The starting design was an antibody Fv modelled against an anti-sigma factor antagonist from the Terrabacteria group. Its light chain lay across a largely hydrophobic helical surface, while its heavy chain covered a neighbouring loop and the start of a helix. All structures and outcomes described here were computed, and none was measured in the lab.

Target sequence: MEVIQSIVQNVNVVRLAGDLDGNTAPGVQAQIMTLTSPNVKMILDMSGVSFMSSAGLRMLLVMYRTIMSQSGKVVLVGLSEDIRDTMLMTGFLDFFTYLETLDDGLKTFSL

Starting design: VH: DVQLQESGPSLVKPSQTLSLTCSVTGDSKKKFAISWIRKFPGNRLEYMGYVTYDGETEYNPSLKSRISITRDTSKNQYYLDLNSVTTEDTATYYCANFDLDYWGQGTLVTVSA VL: DIVLTQSPATLSVTPGNSVSLSCRASQSILRMLHWYQQKSHESPRLLIKYASLLESGIPSRFRGRGRGTRFRLSINSVETEDFGMYFCQQALTLPLTFGGGTKLEIK

Folding the sequences together gives this model.
Amino acid sequence: MEVIQSIVQNVNVVRLAGDLDGNTAPGVQAQIMTLTSPNVKMILDMSGVSFMSSAGLRMLLVMYRTIMSQSGKVVLVGLSEDIRDTMLMTGFLDFFTYLETLDDGLKTFSL
Amino acid sequence: DVQLQESGPSLVKPSQTLSLTCSVTGDSKKKFAISWIRKFPGNRLEYMGYVTYDGETEYNPSLKSRISITRDTSKNQYYLDLNSVTTEDTATYYCANFDLDYWGQGTLVTVSA
Amino acid sequence: DIVLTQSPATLSVTPGNSVSLSCRASQSILRMLHWYQQKSHESPRLLIKYASLLESGIPSRFRGRGRGTRFRLSINSVETEDFGMYFCQQALTLPLTFGGGTKLEIK
């Protein structure tokens, strides 16, 4: 699992590559938490994620709650059909704004 | 196939440390995170915590500072230490993968004077 | 912690009849509920993930439903191999928590 962070005009772009499961989600969570701050703008690029377990879903929820509690905003981009279906089935999709591409995500932040 | 096997003493005296090992065997190129769960007499299950391959941990708050979950990646073994045990810690102890898809066979530990 | 309450505690059934087991959560867990079977002297076996997704190799007579705070496991036409303990488990937040179990026994 790789976590690649960059900043585009004050938007934290975090790209995940690999499986998001019990072996990887705790480490990803720890890295993402270092990037949160009041009013943070974040795009989580999931285009490199082919599999997600319940551990991955829990990590996404913790991230979402932390960002929202600090008046931030997070957008998901690049969900595969399988990941999107899992998030829909479990009820997690209702928490997130999700878009097809990074460019679409950046437009959400008026960029 | 990946197999999980618990081992350790079946009897521990009160106030001592309960120490168990989970051995992971089989063809695996993946790094594992291991959870520990116990089943008390009367069928109550309690999630104890986990350790990842990289050493990240999170413990059930009910166990506070009594619990330590560690690993030795060179031996592909994961360890549970529970300090200051009482008879209330008598249970069958299981290791499982992080998401609890596969469980070991379990090992009964009795805490008795 | 999220408390899961299972009912009934014991369910006696004649093989061939159908049963339904209940699990209630103290707060909404969406569909993040799993069901396990545990027979005597065996470890728990995962039956159903995410309230309704049947695991590979589990007979289709097992079915799960529910969301939010109320969940059920149904077994159509119980077979003798089905007797044992059944546990629900929430997967939404750590610590993961389990219900108190329902014992399925022969009538």

With residues numbered sequentially along each chain, light Leu30, Met32, Tyr50, Leu53 and Leu92 covered a patch that included target Leu57, Leu61, Met89, Thr90, Phe92 and Phe95. Heavy Tyr50, Thr52 and Phe98 gathered around target Pro26. Heavy Asp99 supplied a polar anchor, with hydrogen bonds to target Ser53, Ser54 and the Ala55 backbone, and a salt bridge to target Arg58. This design was the first template, the running best on which each substitution was tried.

## Round 1: light M32I

Light M32I, in CDR-L1, greatly reduced predicted binding. The methionine had nestled against target Ser54, Leu57, Thr90 and Phe92, but with isoleucine the complex could not be placed reliably. Both residues are hydrophobic, so shape was the likely problem: isoleucine branches near the backbone and lacks methionine's flexible reach.

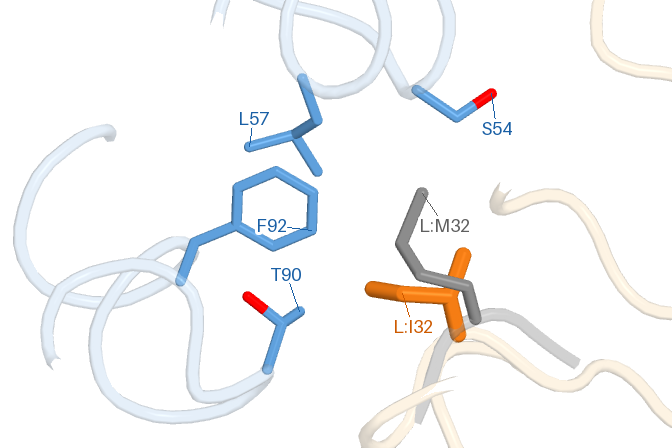
Light M32I beside target Ser54, Leu57, Thr90 and Phe92, with the old side chain gray, the new one orange and target residues blue. The close-ups each come from a single predicted structure, whose polar contacts are dashed; a bond that most other predictions lack is treated as absent in the text.

## Round 2: light L53T

Predicted binding also fell sharply with light L53T, in CDR-L2. Leucine had rested against target Met89, and the threonine variant had no dependable docking. A shorter, more polar side chain probably made a poor partner for that greasy methionine, and the template kept its leucine.

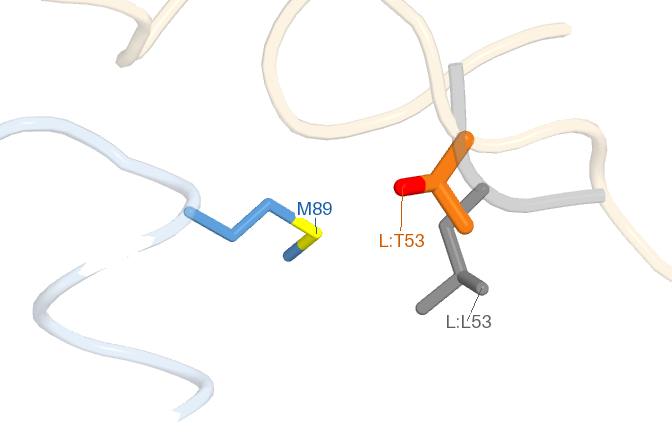
Light L53T next to target Met89.

## Round 3: light L92H

In CDR-L3, light L92H caused a large drop in predicted binding. The leucine had contacted target Leu61 and Phe92, both nonpolar helix residues. Histidine's contacts were uncertain, but its polar ring may have been ill suited to such neighbours.

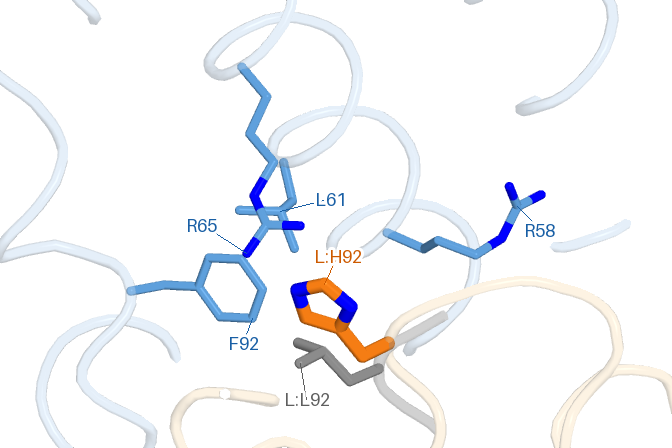
Light L92H among target Arg58, Leu61, Arg65 and Phe92.

## Round 4: light L92Y

Light L92Y put tyrosine at the same position, and predicted binding was again greatly reduced. No trustworthy arrangement replaced leucine's fit against target Leu61 and Phe92. Tyrosine offers plenty of nonpolar surface, which suggests that its bulk, flat shape or hydroxyl was the obstacle.

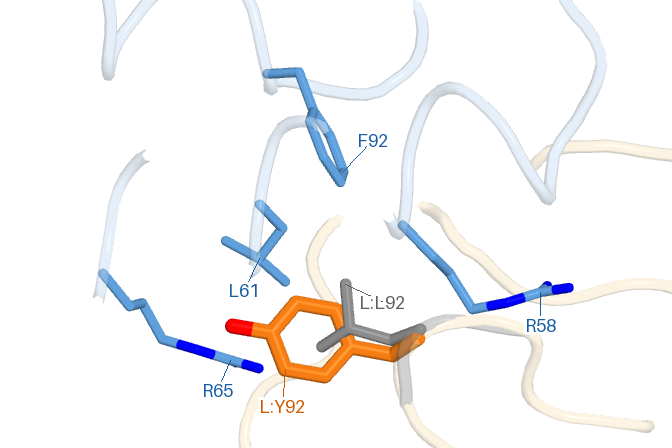
Light L92Y with target Arg58, Leu61, Arg65 and Phe92.

## Round 5: light L30H

With light L30H, in CDR-L1, predicted binding dropped far below the template's. Leucine had lain against target Phe92 and Phe95, whereas the variant's placement was unresolved. Histidine can stack with aromatic rings, but this site seemed to prefer a fully nonpolar partner.

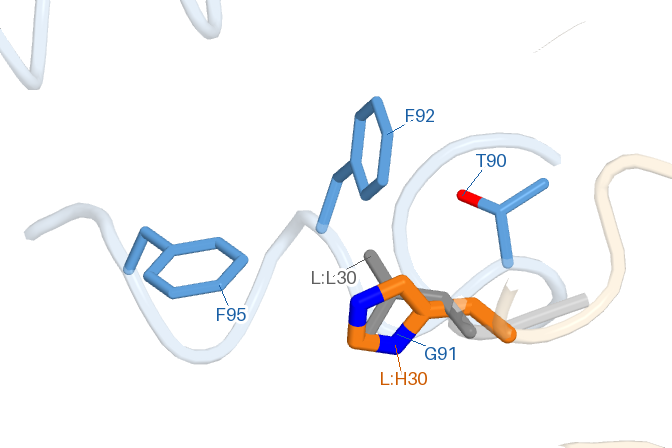
Light L30H near target Thr90, Gly91, Phe92 and Phe95.

## Round 6: heavy Y50E

Heavy Y50E, in CDR-H2, strongly reduced predicted binding. Tyrosine had pressed against target Pro26, a common pairing because aromatic faces sit well on proline rings. Glutamate left the binding mode uncertain, plausibly because it exchanged that broad surface for a charge.

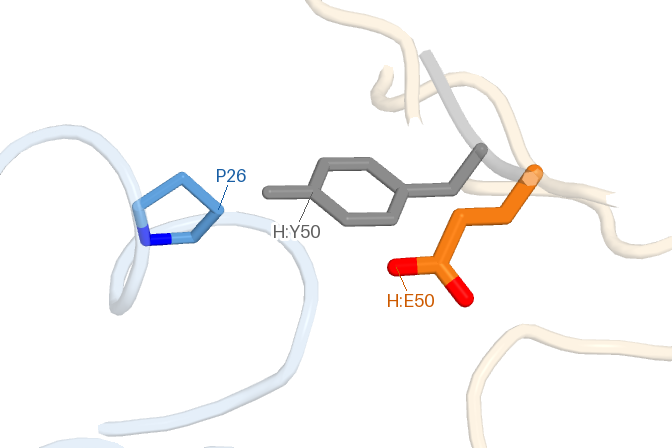
Heavy Y50E beside target Pro26.

## Round 7: light L92R

Back in CDR-L3, light L92R brought another steep reduction in predicted binding. Leucine's contacts with target Leu61 and Phe92 gave way to a complex that could not be modelled with confidence. Repulsion from nearby target Arg58 and Arg65 may have contributed. Since histidine and tyrosine also fared badly, however, the simpler inference is that this position needed leucine's nonpolar fit.

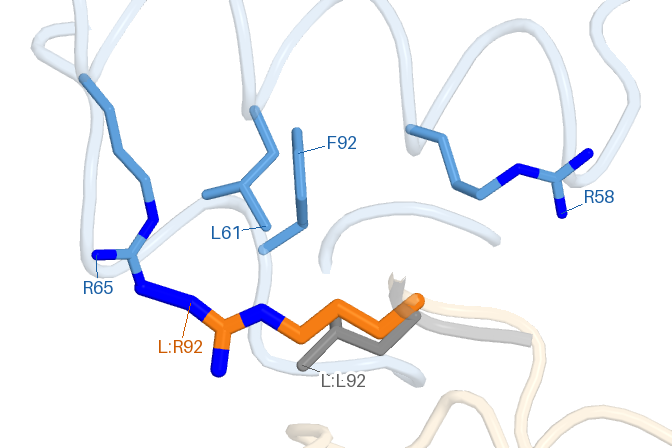
Light L92R alongside target Arg58, Leu61, Arg65 and Phe92.

## Round 8: heavy K31E

Heavy K31E reversed a charge in CDR-H1 and improved predicted binding, so the variant became the template. The lysine had used its backbone to hydrogen-bond with target Asn23, while the glutamate only grazed that residue. These contacts do not explain the gain, although a longer-range electrostatic effect is possible.

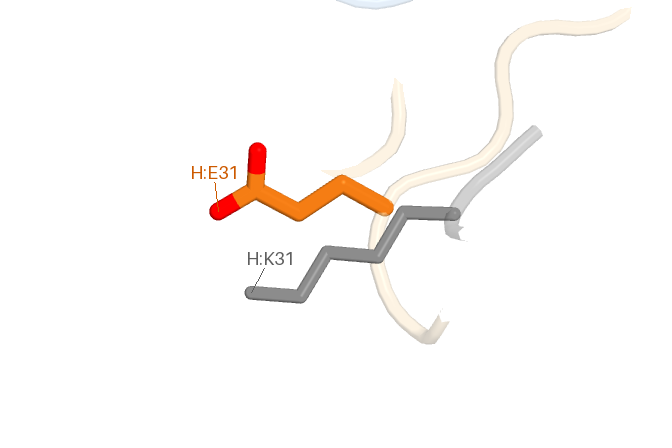
Heavy K31E, with no target residue close enough to be drawn.

## Round 9: light R31Y

On the new template, light R31Y in CDR-L1 greatly reduced predicted binding. Arginine had hydrogen-bonded to the backbone of target Met89 and leaned on target Thr90, with which it also shared a backbone-to-backbone hydrogen bond. The tyrosine variant could not be docked reliably. Its rigid ring probably could not reproduce the way a long, flexible hydrogen-bond donor met this helix end.

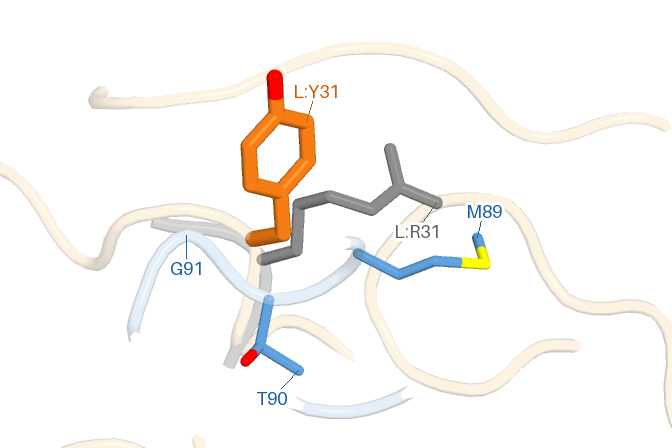
Light R31Y by target Met89, Thr90 and Gly91.

## Round 10: light M32D

A large loss of predicted binding followed light M32D, in CDR-L1. Methionine's contacts with target Ser54, Leu57, Thr90 and Phe92 had no well-defined counterpart in the variant. Burying aspartate's charge would be costly, and together with the isoleucine result this suggests a need for both length and nonpolar character.

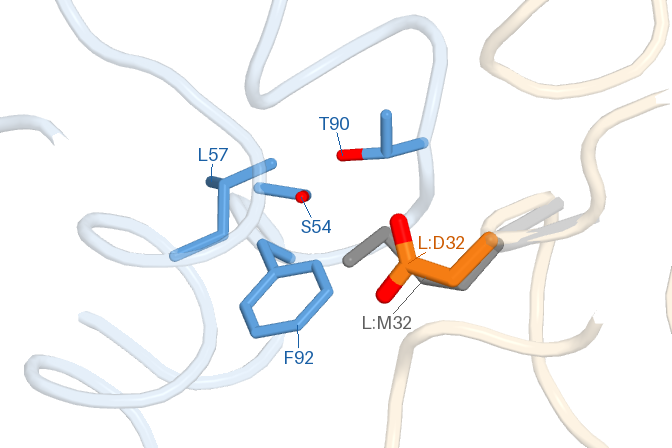
Light M32D, laid onto the earlier design's pose, with target Ser54, Leu57, Thr90 and Phe92.

## Round 11: heavy Y50H

Heavy Y50H, in CDR-H2, reduced predicted binding and was not kept. Unlike tyrosine, histidine held no consistent contact with target Pro26 or any other target residue. Heavy Tyr53 gained a contact with target Asn23, evidently without making up the difference. As with glutamate, losing the larger ring against the proline was the likely cost.

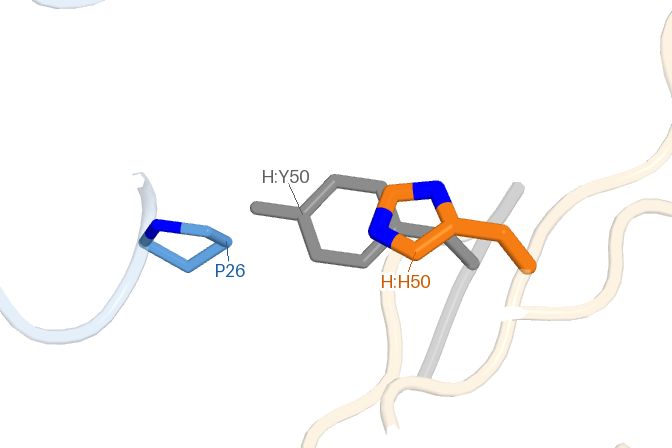
Heavy Y50H next to target Pro26.

## Round 12: light Y50G

Light Y50G removed a CDR-L2 side chain altogether, and predicted binding was severely reduced. This tyrosine had hydrogen-bonded to the backbone of target Ser54 and lain against target Ser54, Leu57, Met89 and Thr90. The glycine variant had no clear placement, presumably because it left a hollow in the interface and may have loosened the loop.

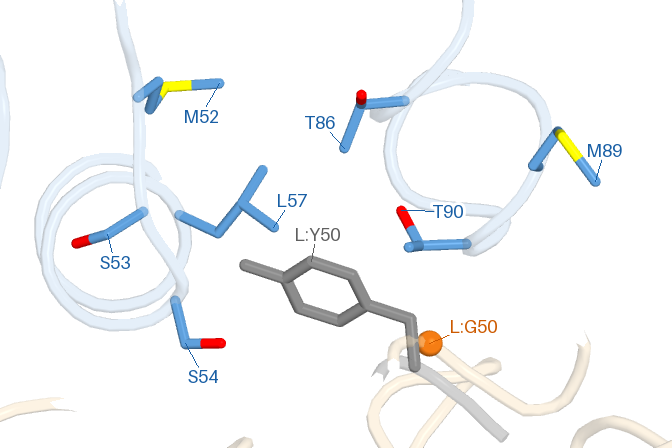
Light Y50G amid target Met52, Ser53, Ser54, Leu57, Thr86, Met89 and Thr90.

## Round 13: light L96M

Predicted binding was reduced by light L96M, in CDR-L3, so leucine stayed. In this template the leucine only brushed target Arg58, and methionine did the same. The contacts therefore offer no explanation for the loss.

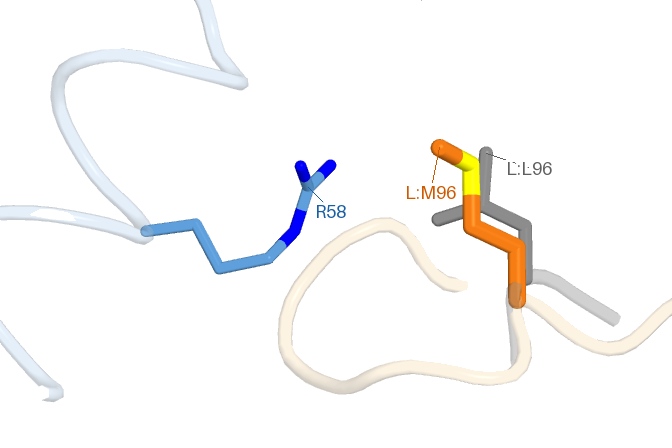
Light L96M beside target Arg58.

## Round 14: heavy E56I

Heavy E56I, in CDR-H2, improved predicted binding and joined heavy K31E in the template. Glutamate had scarcely reached target Pro26, whereas isoleucine settled against it. Replacing a marginal charged residue with a hydrophobic one probably extended the nonpolar cradle that heavy Tyr50 and Thr52 helped form around the proline.

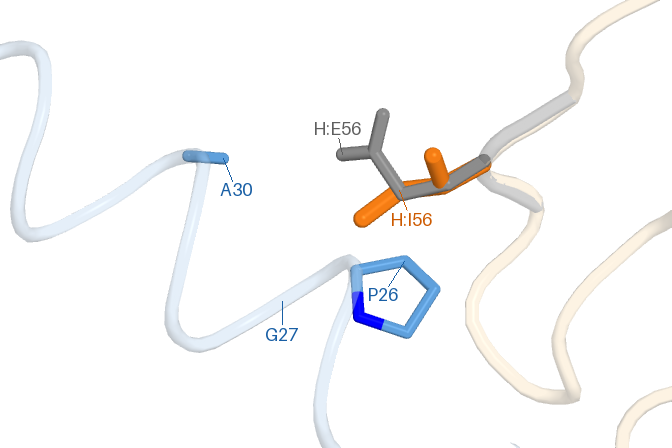
Heavy E56I with target Pro26, Gly27 and Ala30.

## Round 15: heavy F98L

In CDR-H3, heavy F98L greatly improved predicted binding and was carried forward. Phenylalanine had contacted target Gly22, Pro26 and Ala55, and leucine kept Gly22 and Pro26. A backbone hydrogen bond from heavy Glu31 to target Asn23, seen in the template going into this round, also disappeared. Lost contacts alone cannot account for the gain, but the smaller leucine may have let the surfaces seat with less strain.

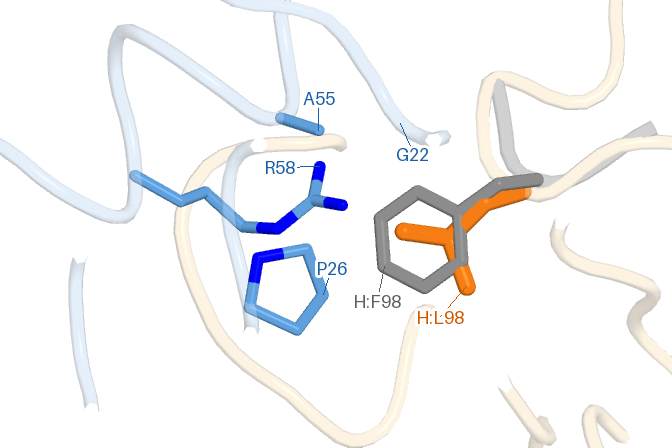
Heavy F98L among target Gly22, Pro26, Ala55 and Arg58.

## The resulting design

The best design overall combined heavy K31E, E56I and F98L with an unchanged light chain. Its predicted binding was greatly improved over the start, and its interface was modelled with confidence.

Final design: VH: DVQLQESGPSLVKPSQTLSLTCSVTGDSKKEFAISWIRKFPGNRLEYMGYVTYDGITEYNPSLKSRISITRDTSKNQYYLDLNSVTTEDTATYYCANLDLDYWGQGTLVTVSA VL: DIVLTQSPATLSVTPGNSVSLSCRASQSILRMLHWYQQKSHESPRLLIKYASLLESGIPSRFRGRGRGTRFRLSINSVETEDFGMYFCQQALTLPLTFGGGTKLEIK

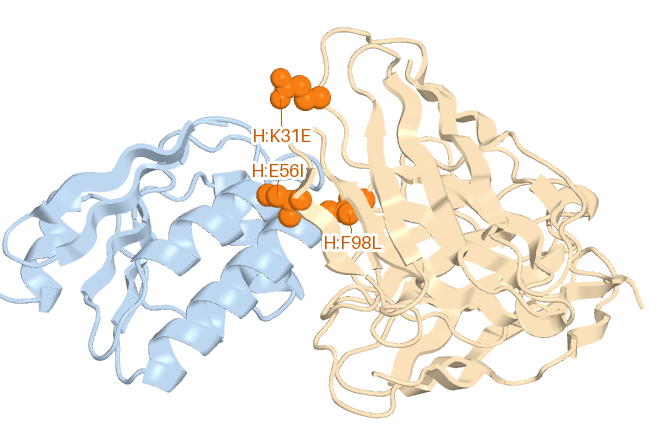
The whole final complex, with the target pale blue, the binder pale orange and the side chains of heavy K31E, E56I and F98L as orange spheres.

## What this target wants

On the target's helical patch, the predictions favored closely fitting nonpolar side chains: leucines at light 30, 53 and 92, a long, flexible methionine at light 32, and a tyrosine at light 50 that both filled space and hydrogen-bonded. They also favored keeping light Arg31 against the target backbone at Met89 and Thr90, and light Leu96 near target Arg58.

Around target Pro26, they favored a large aromatic ring at heavy 50, supported by heavy Thr52, and aliphatic side chains at heavy 56 and 98. Glutamate was preferred to lysine at heavy 31, for unclear reasons. The final model's polar anchors included heavy Asp99, bonded to target Ser53, Ser54 and the backbones of Gly22 and Ala55. Backbone hydrogen bonds also linked heavy Ala33 to target Asn23 and light Ala91 to target Arg58. Those binder positions were never varied, so their importance is inferred from structure alone.

The predictions argued against putting polar or charged residues on the hydrophobic patch, giving up the tyrosine at position 50 of either chain, or treating hydrophobic residues as interchangeable. They favored preserving the light chain's fit while refining the heavy chain's nonpolar surface around target Pro26.